The starting design is a 118-residue nanobody against a gamma-butyrobetaine hydroxylase-like N-terminal domain-containing protein from Halomonas. All structures and binding outcomes here come from computation, not measurement.

Target: MTAIANSREHLRHTIAPPDGVHLNRRTREVEIRWPDGRTDRLACLTLRAACACSSCLHAKRSGRLALYDADITVVNAKPFGVSGLQLFFSDGHSRGVFPWAYLRELGGAE

Starting binder: QVKLEESGGGLVQAGGSLRLSCAASGSVSRILLLGWFRQAPGKEREFVADIGRYFPSIYYADSVKGRFTIYRDNYKNTVYLQMNSLKPEDTAVYYCNAILIIGYPSYWGQGTQVTVSS

The two are predicted to dock like this:
């Protein structure tokens, strides 16, 4: 067994893509169906607040409070290679690439 | 749950060097960002540096870039902050911080005092 922290970090980065992703406009959720049978429904507001792109991280590292509209939605989602999902938000923010492992952690935080 | 224990603070003359350590325990495999903030008396807590699981992986505040180096030892689940060319304005309590999910409460250590005398 390789070094546990490095192996788990690598494995989380390479977690297999979900079987399906559905954008539910009525509930403002992104539904993710995972290969192990688990389904997560992630609020679009939760996803927007959890964006880890460079500009969002810069704001959080600077201690700024970001406020988002409660009715924010994900208007499009595209695979980003084999590593994650790019989300396009209704406020025009589209730089957010969410690694599959990070999306799975978000689903477990309910 | 994540626990963070800082060490390595102390008194050092300006121009000197110091290495801080932060040992993480608990759900360490879930940590997205592990790093350092600092707070000088009467000032707001400010970001210093962090190391991430995904790209890009290392960031520094402009005020420390080129003088401080963050690195980790995954065997010990420990992050280090090597602080060189220290200035009196670096005097602060340095806090280790672990973020698992952006937007959720993060985990903080107790802090370690760094004092840089002129």
């Amino acid at each position: 067994m390789t070094a546990i922290a490095n192996s788990r970090e690598h494995l989380r980065h390479t977690i297999a893509p979900p079987d399906g992703v559905h954008l539910n406009r009525r509930t403002r959720e992104v539904e993710i169906r995972w290969p192990d049978g688990r389904t997560d429904r992630l609020a679009c507001l939760t996803l927007r607040a959890a964006c880890a792109c460079s500009s969002c991280l810069h704001a959080k590292r600077s201690g700024r409070l970001a406020l988002y509209d409660a009715d924010i939605t994900v208007v499009n989602a595209k695979p980003f290679g084999v590593s994650g999902l790019q989300l396009f938000f209704s406020d025009g923010h589209s730089r957010g690439v969410f690694p599959w492992a990070y999306l799975r952690e978000l689903g477990g935080a309910e | 749950q994540v626990k963070l224990e800082e060490s390595g603070g102390g008194l050092v003359q300006a121009g000197g060097s110091l290495r801080l350590s932060c040992a993480a325990s608990g759900s360490v495999s879930r940590i997205l960002l592990l790093g350092w903030f600092r707070q000088a008396p009467g000032k707001e807590r400010e970001f210093v540096a962090d190391i991430g699981r995904y790209f890009p992986s290392i960031y520094y505040a402009d005020s420390v870039k080129g003088r401080f180096t963050i690195y980790r030892d995954n065997y010990k689940n420990t992050v280090y902050l090597q602080m060189n060319s220290l200035k009196p304005e670096d005097t602060a309590v340095y806090y280790c911080n672990a973020i698992l999910i952006i937007g959720y409460p993060s985990y903080w250590g107790q802090g370690t005092q760094v004092t840089v005398s002129s």

Numbering runs sequentially along each chain, without an antibody scheme. In CDR1, Arg30 forms a salt bridge with target Glu105, while Leu32 and Leu33 rest on target Tyr102 and Leu57. Target Arg61 pairs with CDR2's Asp50 and is flanked by binder Phe47 and Tyr59. CDR3 lies against the target's helices. Edited positions are always the binder's.

## Mutant 1: positions 32 and 33

Isoleucine goes in place of Leu32, which touches target Tyr102, and alanine in place of Leu33, which touches target Leu57. Predicted affinity decreases sharply. No reliable pose emerges; these hydrophobic contacts may depend on leucine's shape and reach.

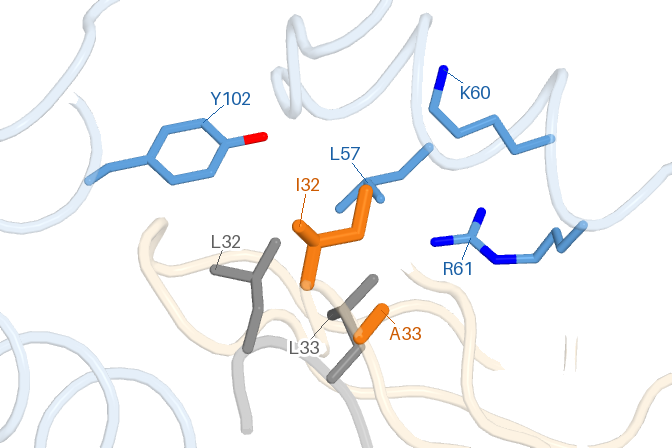
Ile32 and Ala33 near target Leu57 and Tyr102, with old side chains gray, new ones orange and target residues blue. Dashes in these pictures mark polar contacts in a single prediction; the text goes by what most predictions agree on, which may be fewer bonds.

## Mutant 2: positions 32 and 54

This mutant has glutamate in place of Leu32, beside target Tyr102, and phenylalanine in place of Tyr54, which meets target His13 and Pro99. It ranks far lower. Its placement is uncertain, and burying a charge at 32 is one possible cost.

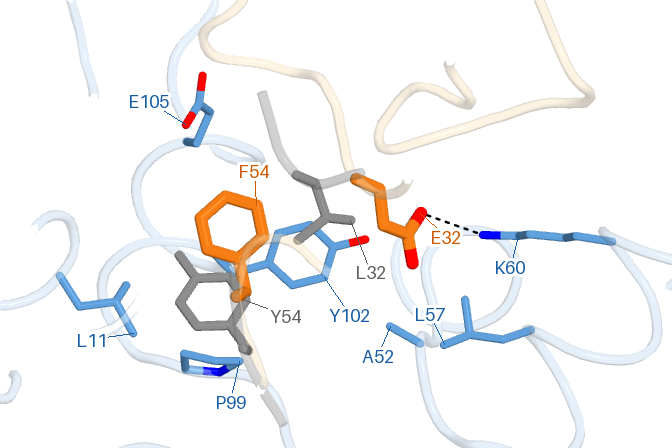
Glu32 and Phe54 near target Pro99 and Tyr102.

## Mutant 3: positions 102 and 106

Leucine goes in place of Ile102, which contacts target Ala50, Leu57 and Lys60 and makes a backbone hydrogen bond to target Tyr102. Glutamine goes in place of Ser106, which has no stable contact. The mutant is predicted to bind far better and becomes the running best.

In a shifted pose, Leu102 settles on target Ala49 and Ala50, and Gln106 hydrogen-bonds to the target's Lys60 backbone. Binder Ser29 gains a hydrogen bond to target Glu105, and Leu32 reaches target Leu57 and Lys60. The benefit may come from this wider reseating.

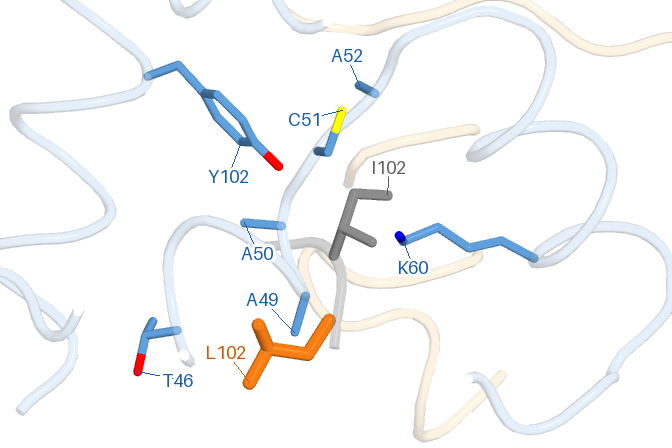
Leu102 in place of isoleucine, near target Ala49 and Ala50.

## Mutant 4: positions 57 and 59

The edits are asparagine in place of Ser57, which grazes target Leu57, and arginine in place of Tyr59, which lies against target Arg61. Predicted affinity decreases. Asn57 finds no steady partner, the pose moves, and binder Phe47 and Asp50 lose their packing on target Arg61. Repulsion between the two arginines is a likely cause.

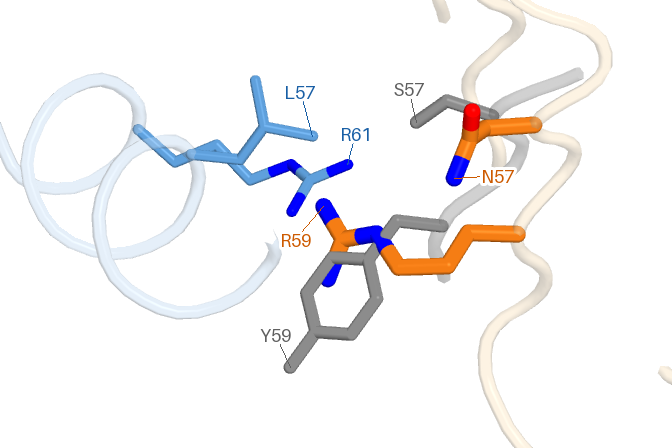
Asn57 and Arg59 near target Leu57 and Arg61.

## Mutant 5: positions 33 and 56

Valine goes in place of Leu33, now touching target Leu57 and Arg61, and tryptophan in place of Pro56, which brushes target Leu11. The mutant ranks far lower. No dependable pose results; valine may be too short, or tryptophan too bulky.

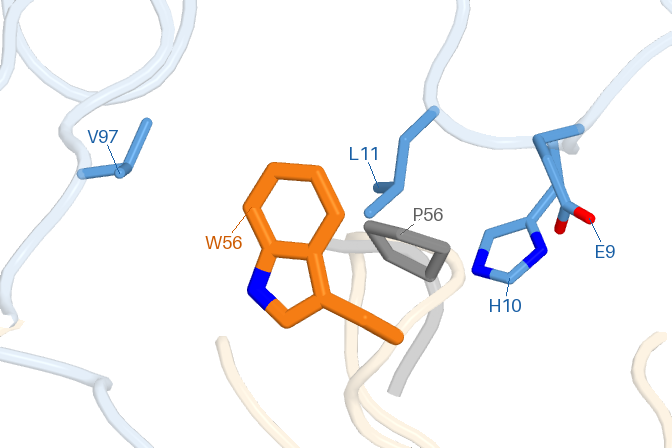
Trp56 near target His10 and Leu11, laid onto the earlier design's pose.

## Mutant 6: positions 57 and 59

Here methionine in place of Ser57, at the edge of target Leu57, accompanies arginine in place of Tyr59, against target Arg61. Predicted binding is much worse. Met57 does contact target Leu57, but the like charges meet again and the same packing is lost. The contacts don't explain why methionine fares worse than asparagine.

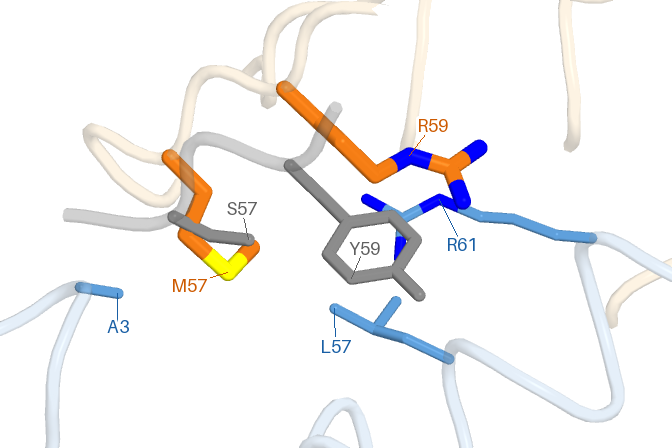
Met57 and Arg59 near target Leu57 and Arg61.

## Mutant 7: positions 54 and 101

Tryptophan goes in place of Tyr54, now on target Ala101, Tyr102 and Glu105, and leucine in place of Ile101, on target Tyr102 and Leu106. The mutant ranks lower. Both new residues keep the same partners, leaving the decline unexplained.

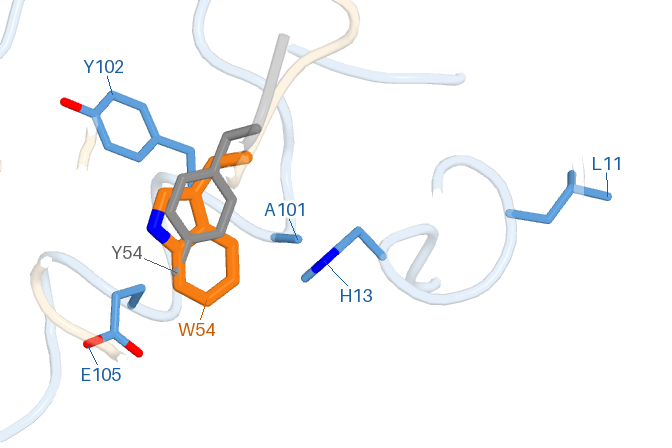
Trp54 in place of tyrosine, near target Ala101, Tyr102 and Glu105.

## Mutant 8: positions 53 and 101

This mutant has leucine in place of Arg53, which skims target Leu11, and methionine in place of Ile101, against target Tyr102 and Leu106. Predicted affinity increases, making this the running best.

Leu53 lies against target Arg12 with a backbone-to-backbone hydrogen bond, and the backbones of binder Val28 and Ile31 also bond to that arginine. Met101 adds contact with target Glu105 and a backbone hydrogen bond to target Tyr102. Removing a positive charge may let Arg12 approach, and flexible methionine may fit the helix better.

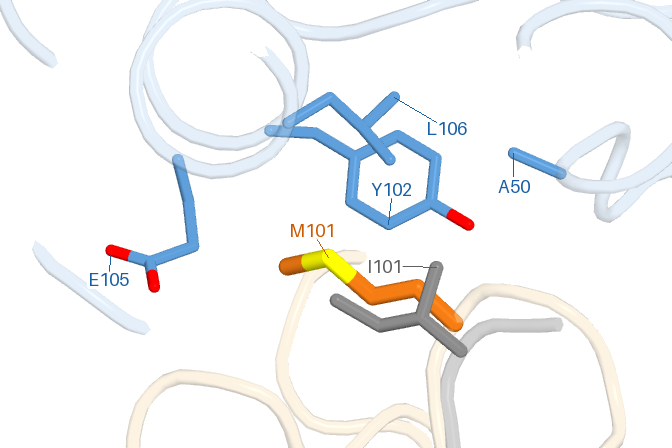
Met101 in place of isoleucine, near target Tyr102, Glu105 and Leu106.

## Mutant 9: positions 56 and 57

Threonine goes in place of Pro56, now resting on target Leu11, and tyrosine in place of Ser57, which grazes target His10, Leu57 and Arg61. The pair is predicted to bind worse. Tyr57 reaches target Ser54 and Leu57, but Thr56 hardly meets Leu11, and CDR2 loses contacts with target His10, perhaps outweighing the gain.

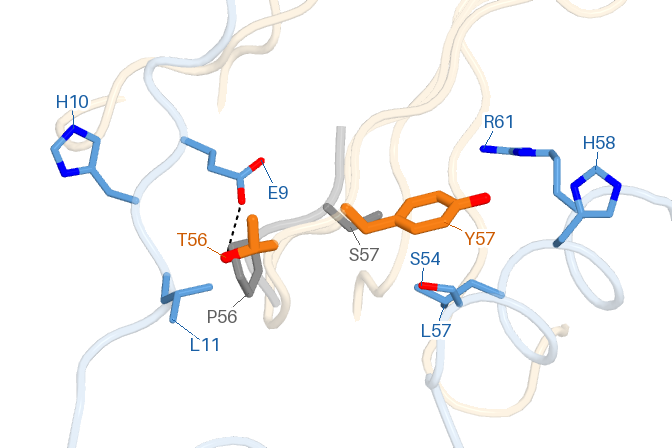
Thr56 and Tyr57 near target Leu11, Ser54 and Leu57.

## Mutant 10: positions 57 and 102

Tyrosine in place of the lightly engaged Ser57 comes with asparagine in place of Leu102, which covers target Thr46, Ala49 and Ala50. Predicted affinity decreases. Tyr57 meets target Leu57, while Asn102 only brushes the alanines. A polar amide probably suits their methyl groups poorly.

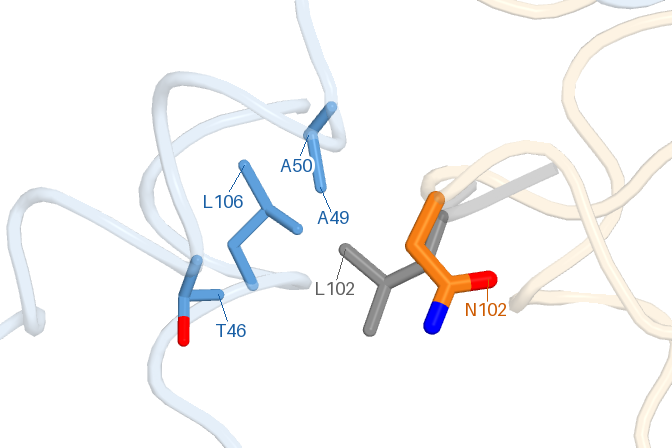
Asn102 in place of leucine, near target Thr46, Ala49 and Ala50.

## Mutant 11: positions 50 and 53

Tyrosine goes in place of both Asp50, the salt-bridge partner of target Arg61, and Leu53, which contacts target Arg12. The mutant ranks far lower. It has no trustworthy pose, plausibly because a charge pair is removed and two large rings need room.

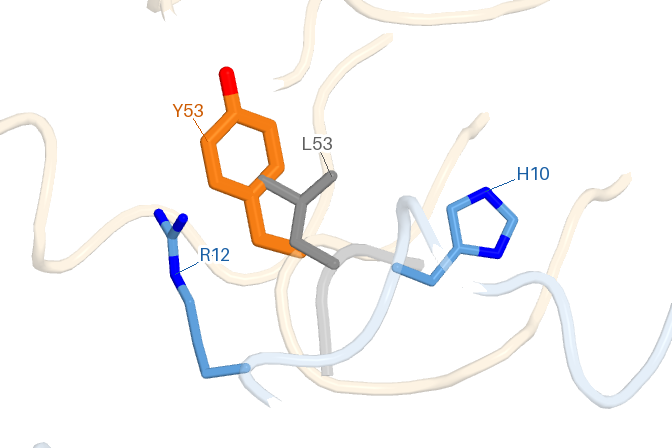
Tyr53 in place of leucine, near target His10 and Arg12.

## Mutant 12: positions 53 and 101

The edits are phenylalanine in place of Leu53, on target Arg12, and isoleucine in place of Met101, on target Tyr102, Glu105 and Leu106. Predicted binding worsens. Phe53 leaves Arg12 and just grazes target His10, while Ile101 keeps the backbone bond but misses Glu105. Either loss could matter.

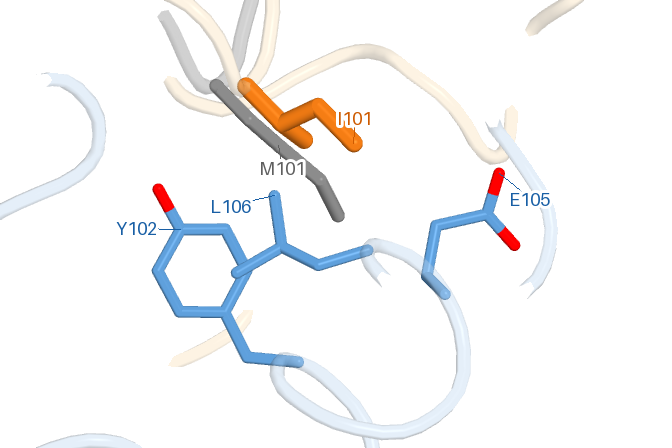
Ile101 in place of methionine, near target Tyr102, Glu105 and Leu106.

## Mutant 13: positions 32 and 50

Proline goes in place of Leu32, nestled among target Ala52, Leu57, Lys60 and Tyr102, and glutamate in place of Asp50, paired with target Arg61. Predicted affinity decreases steeply. The pose is unresolved. Proline may distort CDR1, and glutamate, though still acidic, may be too long.

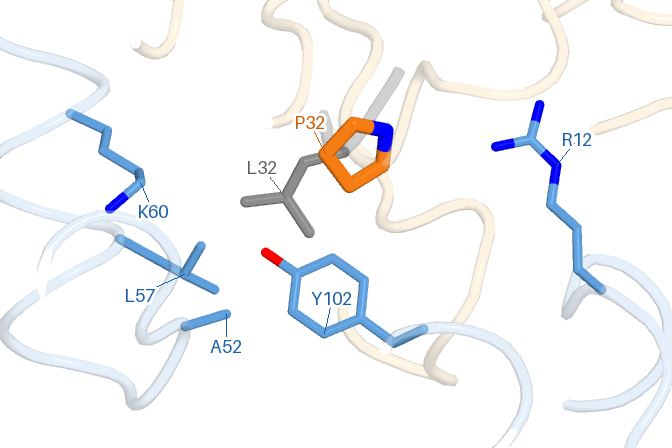
Pro32 near target Leu57 and Tyr102, laid onto the earlier design's pose.

## Mutant 14: positions 50 and 55

This mutant has tyrosine in place of Asp50, opposite target Arg61, and leucine in place of Phe55, which sits on target Ala52, Pro99 and Tyr102. It is predicted to bind far worse. As with both earlier edits at 50, no clear pose forms, suggesting that aspartate anchors the binder.

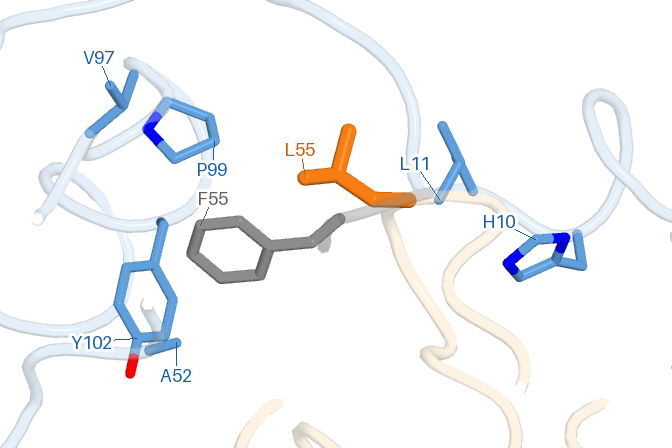
Leu55 near target Pro99 and Tyr102, laid onto the earlier design's pose.

## Mutant 15: positions 32 and 55

Asparagine goes in place of Leu32 and tryptophan in place of Phe55; both old residues touch target Ala52 and Tyr102. The mutant ranks far lower. Asn32 retains only target Tyr102, and Trp55 lies on target Val97 and Pro99. Both lose Ala52, which likely leaves this hydrophobic patch poorly filled.

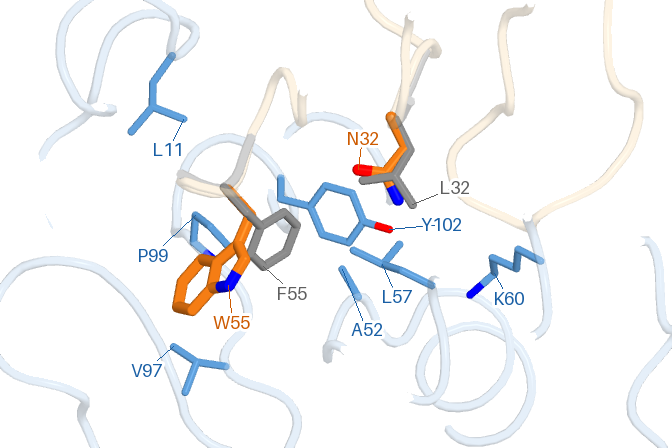
Asn32 and Trp55 near target Ala52, Val97, Pro99 and Tyr102.

## Mutant 16: positions 54 and 58

Leucine goes in place of both Tyr54, which spans target Arg12, Ala101 and Tyr102, and Ile58, which touches target His10. Predicted affinity decreases. Leu54 keeps only Tyr102, Leu58 has no lasting contact, and the shifted pose loses CDR1's backbone bonds to target Arg12. Tyrosine's particular shape may support that arrangement.

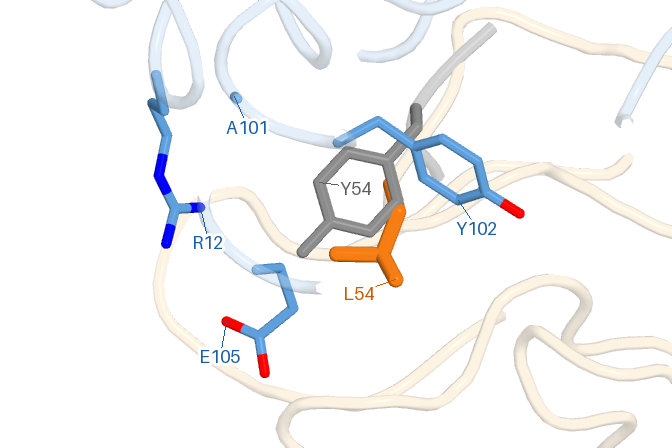
Leu54 in place of tyrosine, near target Arg12, Ala101 and Tyr102.

## Mutant 17: positions 52 and 56

The edits are alanine in place of Gly52, whose backbone hydrogen-bonds to target His10, and aspartate in place of Pro56, on target Leu11. The mutant ranks higher and takes over as the running best.

Binder Ala52 grazes target Leu57, and Asp56 hydrogen-bonds to target His13 despite lying near the like-charged target Glu9. The new bond may help, but several contacts disappear, so the gain is only partly explained.

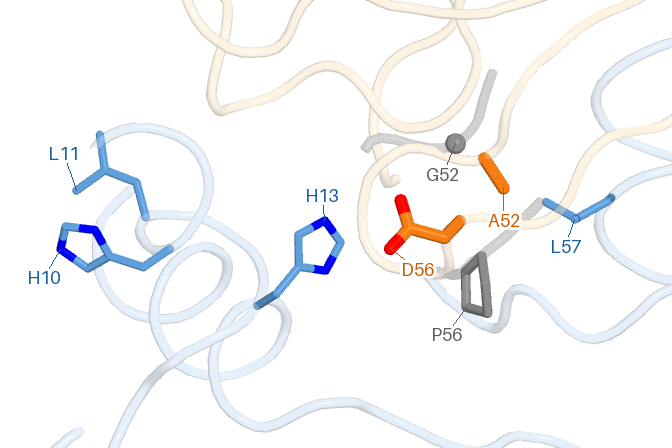
Binder Ala52 and Asp56 near target His10, His13 and Leu57.

## Mutant 18: positions 33 and 55

Isoleucine goes in place of Leu33, against target Leu57, and tyrosine in place of Phe55, on target Ala52, Pro99 and Tyr102. Predicted binding is worse. Both keep their partners, and Tyr55 even adds a hydrogen bond to the target's Val97 backbone, so the contacts offer no explanation.

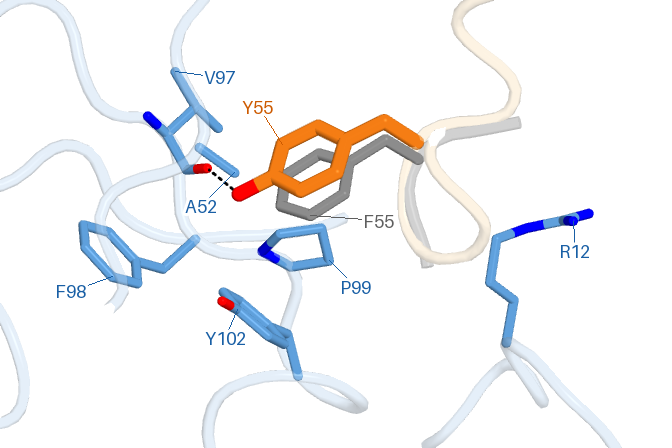
Tyr55 in place of phenylalanine, near target Val97, Pro99 and Tyr102.

## Mutant 19: positions 54 and 102

Glutamate goes in place of Tyr54, on target Ala101, Tyr102 and Glu105, and isoleucine in place of Leu102, on target Thr46, Ala49 and Ala50. Predicted affinity decreases greatly. No convincing pose emerges. Glu54 may repel target Glu105, and isoleucine may undo the earlier reseating.

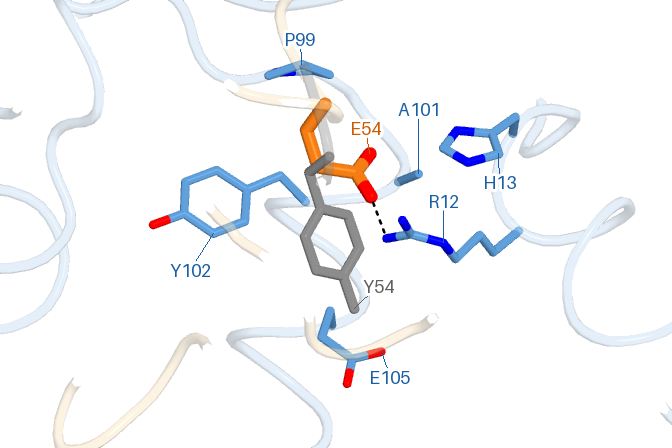
Glu54 in place of tyrosine, near target Ala101, Tyr102 and Glu105.

The best design overall is mutant 17, carrying Ala52, Leu53, Asp56, Met101, Leu102 and Gln106. It ranks far higher than the start, with a confidently predicted interface.

Final binder: QVKLEESGGGLVQAGGSLRLSCAASGSVSRILLLGWFRQAPGKEREFVADIALYFDSIYYADSVKGRFTIYRDNYKNTVYLQMNSLKPEDTAVYYCNAILMLGYPQYWGQGTQVTVSS

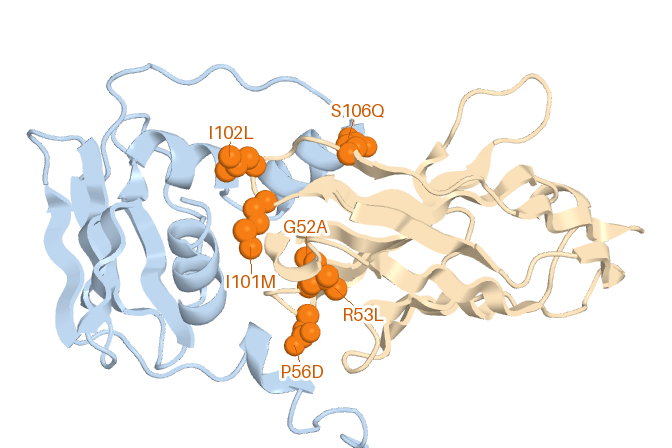
The final complex, target pale blue and binder pale orange, with side chains that differ from the start as orange spheres.

Because edits came in pairs, preferences at single positions remain inferences. The predictions favor a hydrophobic core around target Tyr102, built from binder Leu32, Tyr54, Phe55 and Met101, with Leu33 on target Leu57 and Leu102 on target Ala49 and Ala50. Around it, they favor aspartate at 50 and tyrosine at 59 facing target Arg61, with binder Ser29 and Arg30 engaging target Glu105. In CDR2 they also favor leucine at 53, alanine at 52, a small residue at 57 and aspartate at 56 to bond with target His13.

They disfavor a positive charge facing target Arg61, polar residues at 32 or 102, and large rings at 50 or 53. Even conservative swaps at 32, 33, 50, 54 and 55 appear only in lower-ranked mutants, and extra contacts alone do not ensure better predicted binding.